Mutations in a minibinder against profilin-1

The binder covers a surface of the actin-binding protein profilin-1 where several strands lie between helices and loops, mixing hydrophobic side chains, charged groups and exposed backbone. The 83-residue minibinder meets it with its third and fourth helices and the loop joining them. Nothing here is measured; every structure and outcome is a computed prediction.

Target sequence: MAGWNAYIDSLMADGTCQDAAIVGYKDSPSVWAAVPGKTFVSITPAEVGVLVGKDRSSFFVNGLTLGGQKCSVIRDSLLQDGEFTMDLRTKSTGGAPTFNVTVTMTAKTLVLLMGKEGVHGGLINKKCYEMASHLRRSQY

Starting binder sequence: GLDAEEREARELEANPIKDKEEMARRILDLMERLVPHAGEKKGQELFYRASQLASKHIWLSMTGPLNRLHDLMERFEKVKEAN

This is the structural model for those sequences.
């Protein structure tokens, strides 16, 4: 998947984000590309299953994890035709900073993006949505 | 308590307002009223219930409502953690 790293580089290029990943969600879920040494590289098949699963309500109450990082779900339209986005925010303890996360779904992948401290969720959503739209035009 | 907020959540779920901007406003106003109650179990249940409703009725093209939703969630989680 050497070409997939170029998409990670593109997502990271403007300095607004701290982590990114492209994850296959069909059959045997796996990380196709991610920022090395960060959170999303450690995303598990079980975590993918929560993201794409039929239960769309429990994670609003309980949260979910991505690479072991606990997150709150802000908005879920991941399975919604025409949108395919899910917005989250990382959880922390002791007043440590939290970060906005967007997950988008394409025909074959999830695209995940985490913003730096202070980067608004709307910007992260737009960046992630635009990359997913690009991949969908390429049948991915 | 929060009986009025629960009643409004139920009404909005059962009888969505035809005007999309008004529907979004009603959901977000309800969520805002619940922010101070983030330390209470009932407040949390109602806020997340309203957030699920918001997900169904607030589209990506509705930039203002989307930004407000993100801000409300952040405010809610801060109050919740403080309690």
């Amino acid at each position: 998947m050497a070409g997939w790293n170029a998409y990670i580089d593109s997502l990271m290029a403007d300095g607004t984000c701290q982590d990114a990943a492209i994850v296959g969600y069909k059959d045997s879920p796996s990380v196709w590309a991610a920022v090395p040494g960060k959170t999303f590289v450690s995303i598990t098949p079980a975590e993918v299953g929560v993201l794409v699963g039929k239960d769309r309500s429990s994670f609003f109450v309980n949260g979910l994890t991505l690479g072991g990082q606990k997150c709150s779900v802000i908005r879920d339209s991941l399975l919604q035709d025409g949108e395919f986005t899910m917005d989250l925010r990382t959880k922390s303890t002791g007043g440590a900073p939290t970060f906005n996360v967007t997950v988008t779904m394409t025909a074959k992948t999830l695209v995940l993006l985490m913003g730096k401290e202070g980067v608004h969720g709307g910007l992260i959503n737009k960046k992630c949505y635009e990359m997913a739209s690009h991949l969908r035009r390429s049948q991915y | 308590g929060l009986d009025a907020e629960e009643r409004e959540a139920r009404e909005l779920e059962a009888n969505p307002i035809k005007d999309k901007e008004e529907m979004a406003r009603r959901i977000l106003d309800l969520m805002e009223r619940l922010v101070p109650h983030a330390g209470e179990k009932k407040g949390q249940e109602l806020f997340y219930r309203a957030s699920q409703l918001a997900s169904k009725h607030i589209w990506l093209s509705m930039t203002g409502p989307l930004n407000r939703l993100h801000d409300l969630m952040e405010r809610f989680e801060k109050v919740k953690e403080a309690n």

Each variant is made from, and compared with, the template, meaning the best design so far. All mutations are in the binder.

What does mutating methionine 73 to histidine do to binding?

Prediction: It greatly enhances binding. On the fourth helix, Met73 only rests against the target's Ile74. Histidine keeps that contact and hydrogen bonds to the target's Ser72 and Val73 backbone, probably suiting a strand that offers polar groups beside a hydrophobic one. This variant becomes the template.

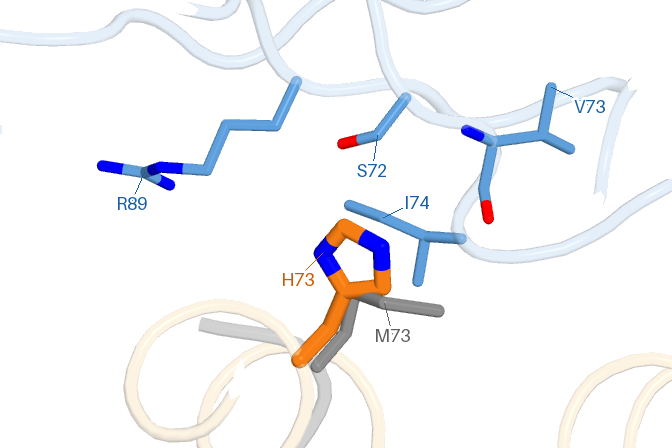
Methionine 73 (gray) to histidine (orange), with target Ser72, Val73, Ile74 and Arg89 in blue. In every panel, a dashed line is a polar contact in that particular model; the description keeps to bonds found in a majority of the models.

Should we expect alanine 54 to tyrosine to leave binding intact, or change it?

Prediction: Change it, for the worse. On the third helix, alanine makes no lasting contact, whereas tyrosine reaches the target's Arg75. However, binder Ile58 and Leu66 lose their contacts with that arginine, and binder Trp59 leaves target Glu83, suggesting that the ring crowds its neighbours.

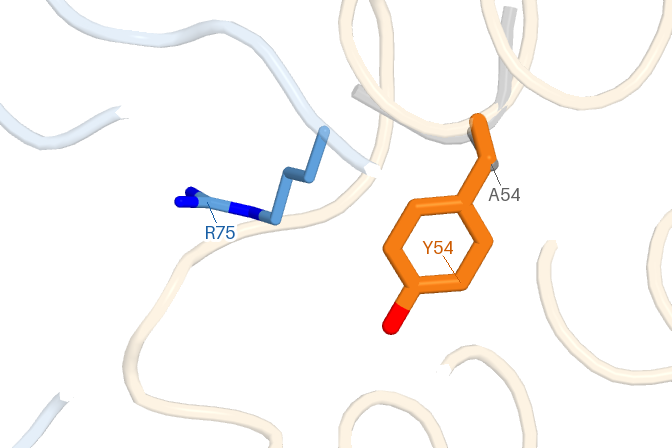
Alanine 54 to tyrosine, with target Arg75.

If we mutate leucine 60 to arginine, do we lose affinity?

Prediction: No, affinity stays about the same. Both residues at this loop position lie against the target's Glu83 and Tyr129 and bond to Glu83 through their backbone. Arginine adds a hydrogen bond to target Asn125 without evident benefit, perhaps because water competes for it. The template is unchanged.

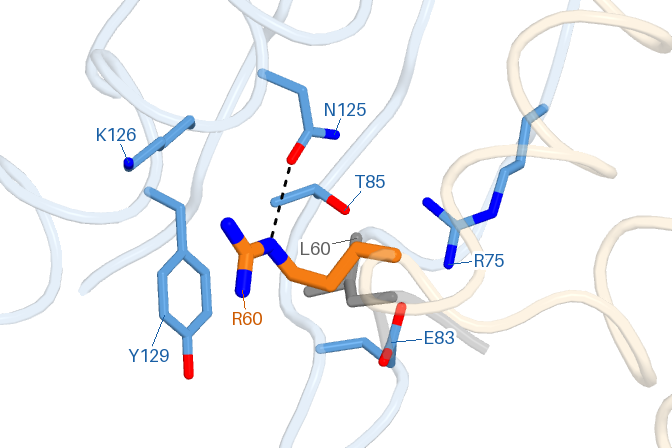
Leucine 60 to arginine, with target Glu83, Asn125 and Tyr129.

Could asparagine 67 to leucine, together with leucine 69 to aspartate, cost the binder some grip?

Prediction: Yes, the grip loosens drastically. In the template's fourth helix, Asn67 touches target His120, and Leu69 covers target Ile74 and Arg75. The variant cannot be placed reliably, so its contacts are unknown. Burying a charge against isoleucine could be costly, but neither mutation is tested alone.

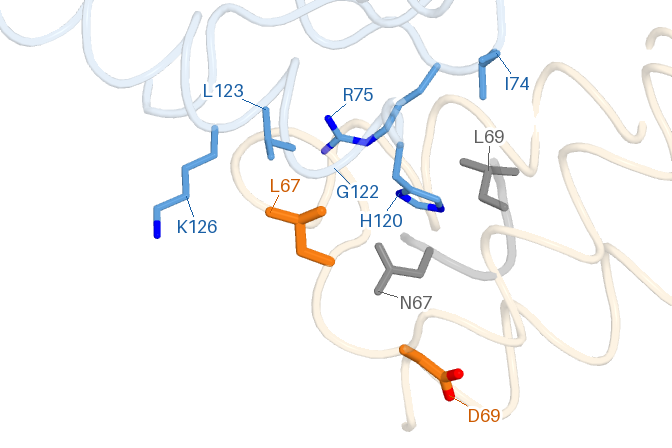
Asparagine 67 to leucine and leucine 69 to aspartate, overlaid on the template's pose, with target Ile74, Arg75 and His120.

Does combining serine 51 to glutamine with leucine 60 to arginine give a tighter or a looser binder?

Prediction: Tighter. On the template's third helix, Ser51 simply touches target Phe60. The longer glutamine also hydrogen bonds to the backbone of target Val73 and Ile74, while the arginine again reaches target Asn125. Since the arginine alone changes little, glutamine probably supplies the gain. Both mutations enter the template.

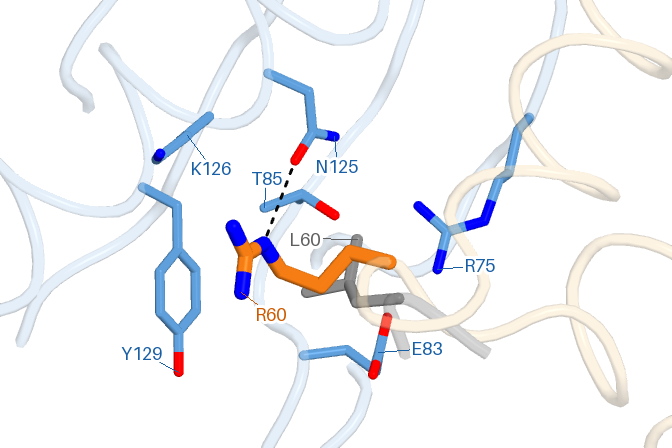
Leucine 60 to arginine in this pairing, with target Glu83, Asn125 and Tyr129.

What would you expect from arginine 60 to lysine plus glutamate 81 to glutamine?

Prediction: Expect roughly unchanged binding. Lysine trades the bond to target Asn125 for a salt bridge with target Glu83 and a bond to the neighbouring Gly82 backbone, apparently an even exchange. Binder position 81, late in the fourth helix, goes from grazing target Ser92 to having no stable partner. Neither mutation is kept.

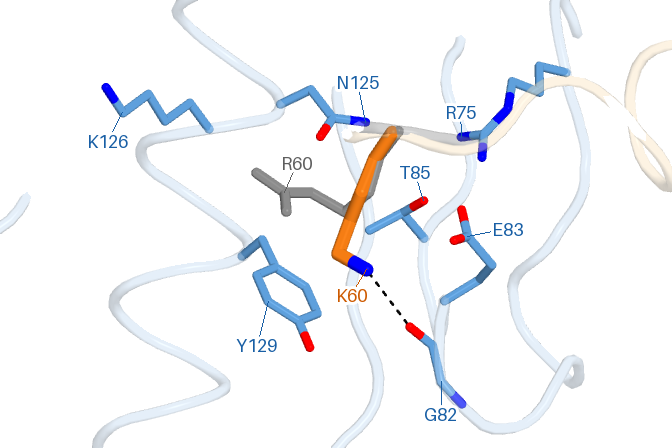
Arginine 60 to lysine, with target Gly82, Glu83, Asn125 and Tyr129.

What do tyrosine 48 to phenylalanine and glutamine 51 to arginine together do to binding?

Prediction: They severely impair it. On the third helix, phenylalanine keeps tyrosine's contacts with target Phe60 and Val61 and adds Ser57. Arginine bonds to the target backbone at Phe60 and Val73 instead of Val73 and Ile74. That switch is a plausible cause, although this pair cannot separate the two effects.

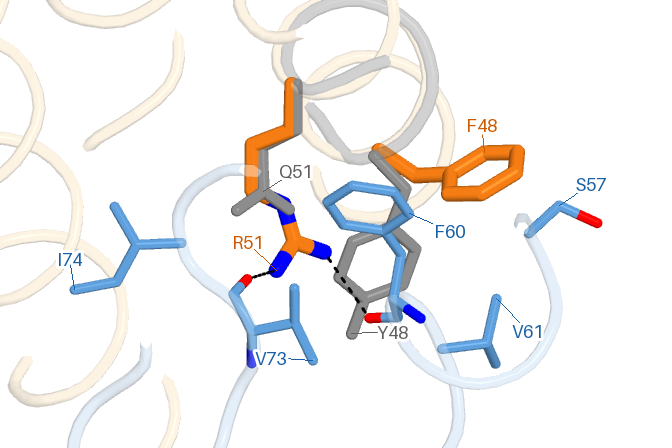
Tyrosine 48 to phenylalanine and glutamine 51 to arginine, with target Ser57, Phe60, Val61, Val73 and Ile74.

Should tyrosine 48 to arginine change binding, or leave it intact?

Prediction: Leave it essentially intact. Like tyrosine, arginine lies across the target's Phe60 and Val61, and it also meets Ser57. Its long hydrocarbon stem may stand in for the ring on this hydrophobic patch. The template retains tyrosine.

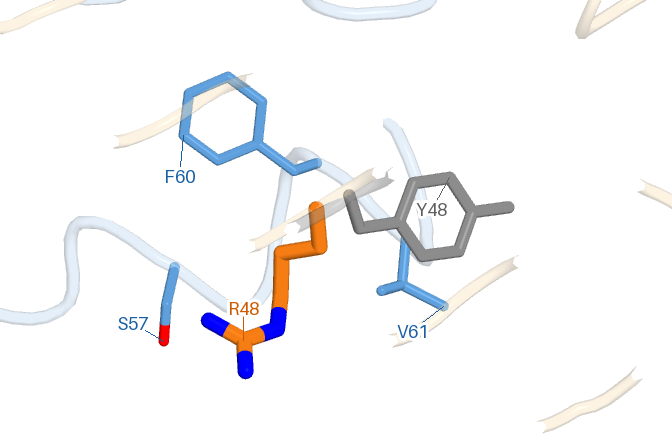
Tyrosine 48 to arginine, with target Ser57, Phe60 and Val61.

If we mutate isoleucine 58 to tyrosine, is affinity lost?

Prediction: Yes, affinity falls. In the binder's loop, Ile58 bonds through its backbone to target Arg75; tyrosine leans on target Glu83 instead. Binder Trp59 and Leu66 also lose contacts. New interactions, including a salt bridge from binder Arg60 to target Glu83, apparently fail to offset the weakened contact around the target's Arg75.

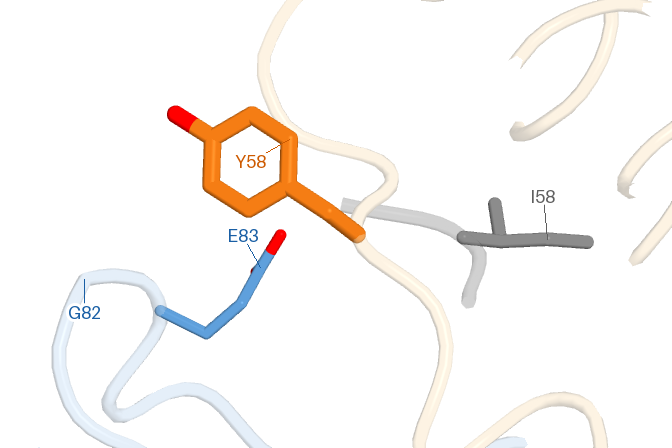
Isoleucine 58 to tyrosine, with the template overlaid on the new pose beside target Gly82 and Glu83.

Could leucine 69 to tyrosine cost the binder some of its hold?

Prediction: Yes, the hold loosens. Tyrosine preserves leucine's contacts with target Ile74 and Arg75 and adds a hydrogen bond to the Ile74 backbone. But binder His73, one helical turn away, loses its bond to target Ser72, possibly because the larger ring displaces it.

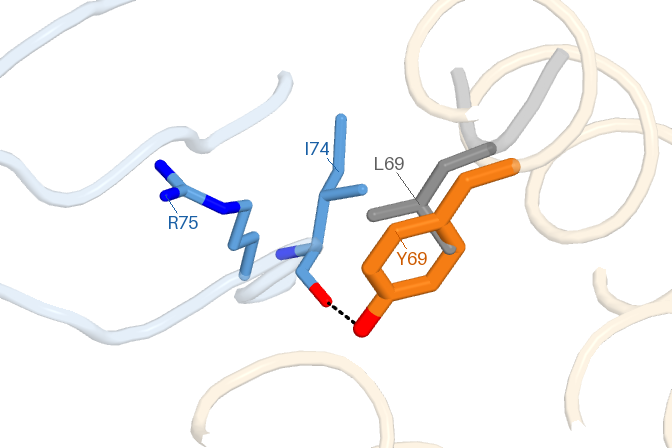
Leucine 69 to tyrosine, with target Ile74 and Arg75.

Is the lysine 56 to histidine variant tighter or looser than the template?

Prediction: Neither; affinity roughly matches. Lysine, near the end of the third helix, has no consistent partner, and histidine only brushes the target's Gln80. The position seems too peripheral to matter much, and lysine stays.

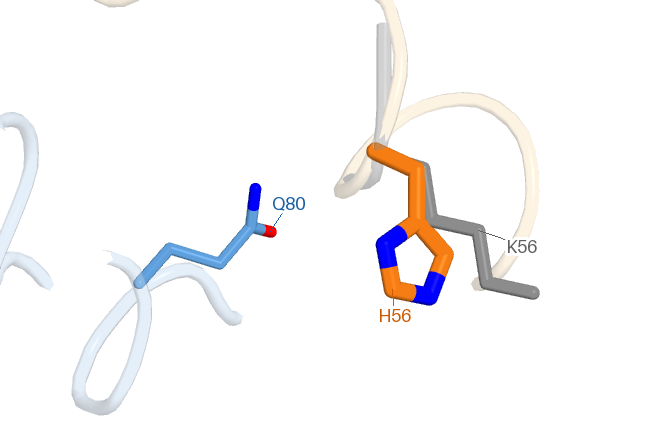
Lysine 56 to histidine, with target Gln80.

What would you expect from glutamine 51 to isoleucine with lysine 56 to glutamine?

Prediction: Expect weaker binding. Isoleucine contacts target Phe60 and Ile74, but its side chain cannot make glutamine's hydrogen bonds to the strand backbone. Binder His73 also loses its bond to target Ser72. Position 56 stays disengaged, so position 51 is the likelier cause, though it is not isolated here.

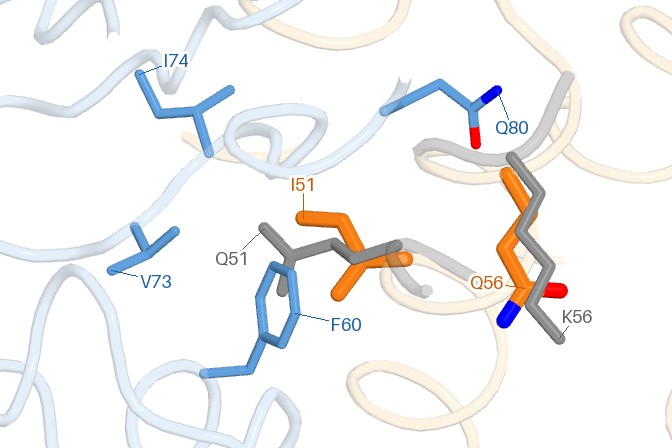
Glutamine 51 to isoleucine and lysine 56 to glutamine, with target Phe60, Val73, Ile74 and Gln80.

How does serine 55 to proline affect binding?

Prediction: It sharply impairs binding. Serine hydrogen bonds to the target's Asp76 backbone and, through its own backbone, to target Ser77. Proline still touches Asp76 but makes neither bond, and binder Trp59 parts from target Glu83. Lacking an amide hydrogen, proline may also distort the third helix.

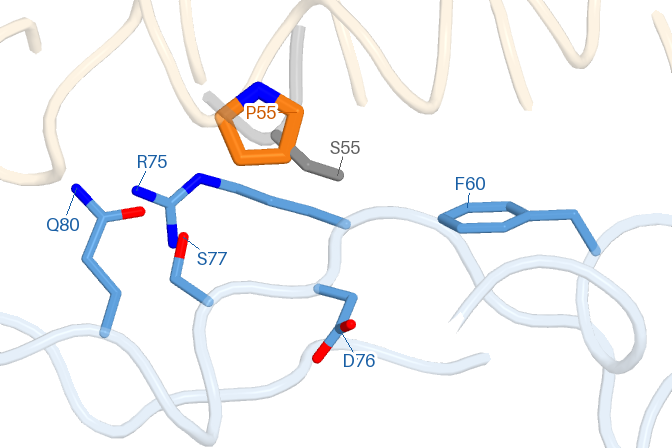
Serine 55 to proline, with target Arg75, Asp76 and Ser77.

Should we expect isoleucine 58 to tryptophan to preserve binding, or alter it?

Prediction: Alter it, much for the worse. Tryptophan merely skims target Arg75, the backbone bond disappears, and the binder shifts. Despite some new contacts, binder Tyr48, Gln51 and Gln52 lose interactions with target Val61, Ile74 and Phe60, respectively. As with tyrosine, a large ring seems to fit this loop position poorly.

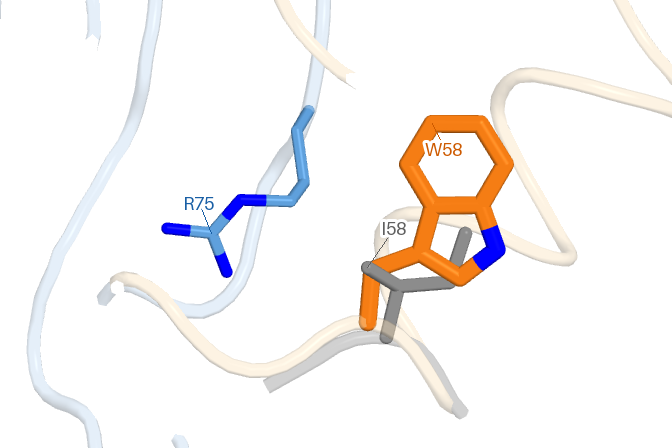
Isoleucine 58 to tryptophan, with target Arg75.

If we mutate tryptophan 59 to proline, do we lose affinity?

Prediction: No, we gain it. Tryptophan rests on target Glu83, while proline makes only glancing contact with it and with Arg75. The contacts do not explain the gain; proline may stiffen the loop in a suitable shape. This mutation joins the template.

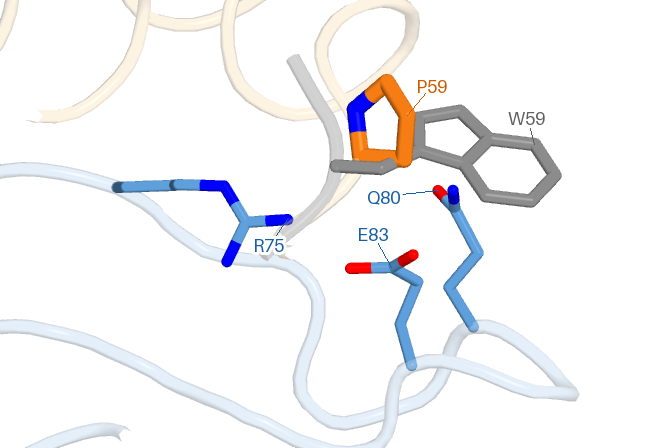
Tryptophan 59 to proline, with target Arg75, Gln80 and Glu83.

Could leucine 69 to tyrosine plus histidine 73 to glutamine cost the binder some grip?

Prediction: Yes, a great deal. Tyrosine bonds to the target's Ile74 backbone but leaves Arg75, and glutamine bonds to target Arg89 instead of Ser72. Binder His70 loses contact with target Ile74 and Asp87, and binder Gln51 loses its bond to target Val73. Tyrosine alone is less damaging, suggesting that replacing histidine adds to the harm.

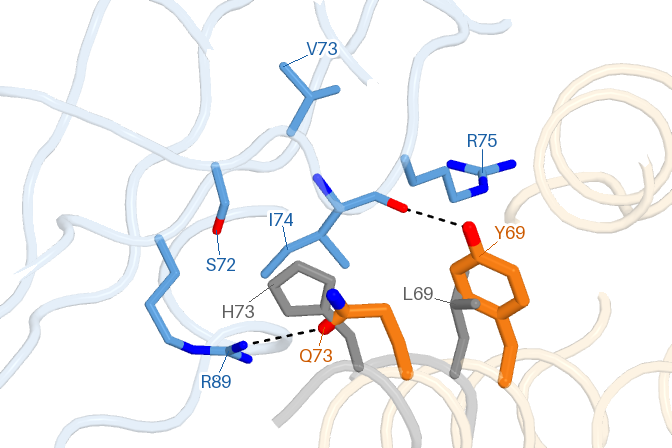
Leucine 69 to tyrosine and histidine 73 to glutamine, with target Ser72, Val73, Ile74, Arg75 and Arg89.

Does glutamine 51 to arginine alone give a tighter or a looser binder?

Prediction: Far looser. Arginine again exchanges the bond to the target's Ile74 backbone for one to Phe60, and may be too long or too charged for this site. This mutation could by itself account for the earlier loss alongside phenylalanine 48.

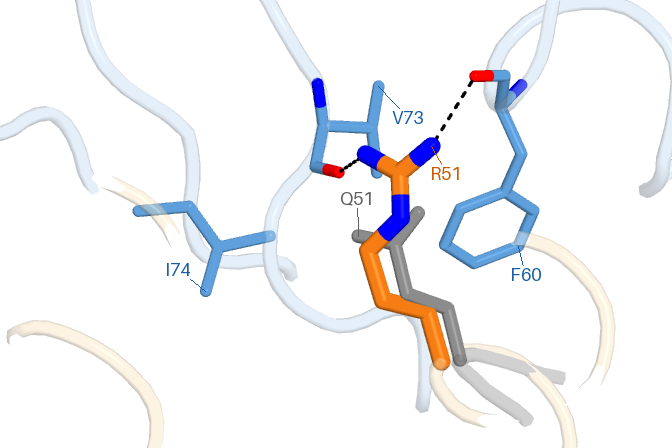
Glutamine 51 to arginine, with target Phe60, Val73 and Ile74.

The best design carries serine 51 to glutamine, tryptophan 59 to proline, leucine 60 to arginine and methionine 73 to histidine. It is predicted to bind far better than the starting design, with a confidently modelled interface.

Final binder sequence: GLDAEEREARELEANPIKDKEEMARRILDLMERLVPHAGEKKGQELFYRAQQLASKHIPRSMTGPLNRLHDLHERFEKVKEAN

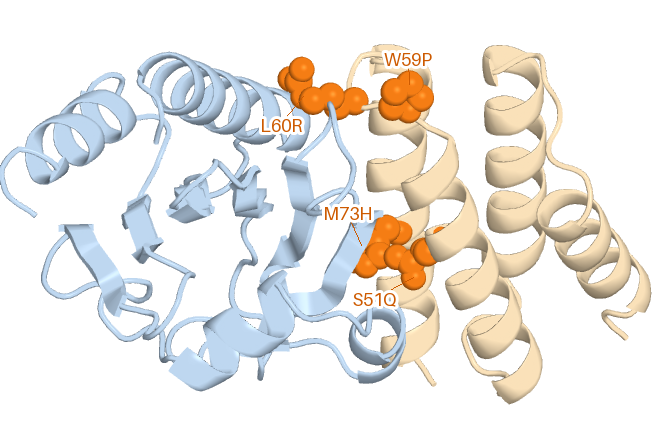
The final complex, with the target pale blue, the binder pale orange and the mutated side chains as orange spheres.

Against profilin-1, the predictions favor polar side chains sized to hydrogen bond with the target strand from Ser72 to Ile74: histidine at binder position 73 and glutamine at 51. Around them, they favor keeping the binder's hydrophobic Leu69, its small, hydrogen-bonding Ser55, and Ile58, whose backbone holds target Arg75, with proline next door at 59. Binder position 48 accepts tyrosine or arginine, and 60 accepts leucine, arginine or lysine. The predictions disfavor large aromatic rings at 54, 58 and 69, arginine and probably isoleucine at 51, and proline at helical position 55. In these models, a new contact is seldom worth disturbing those already made with the target strand.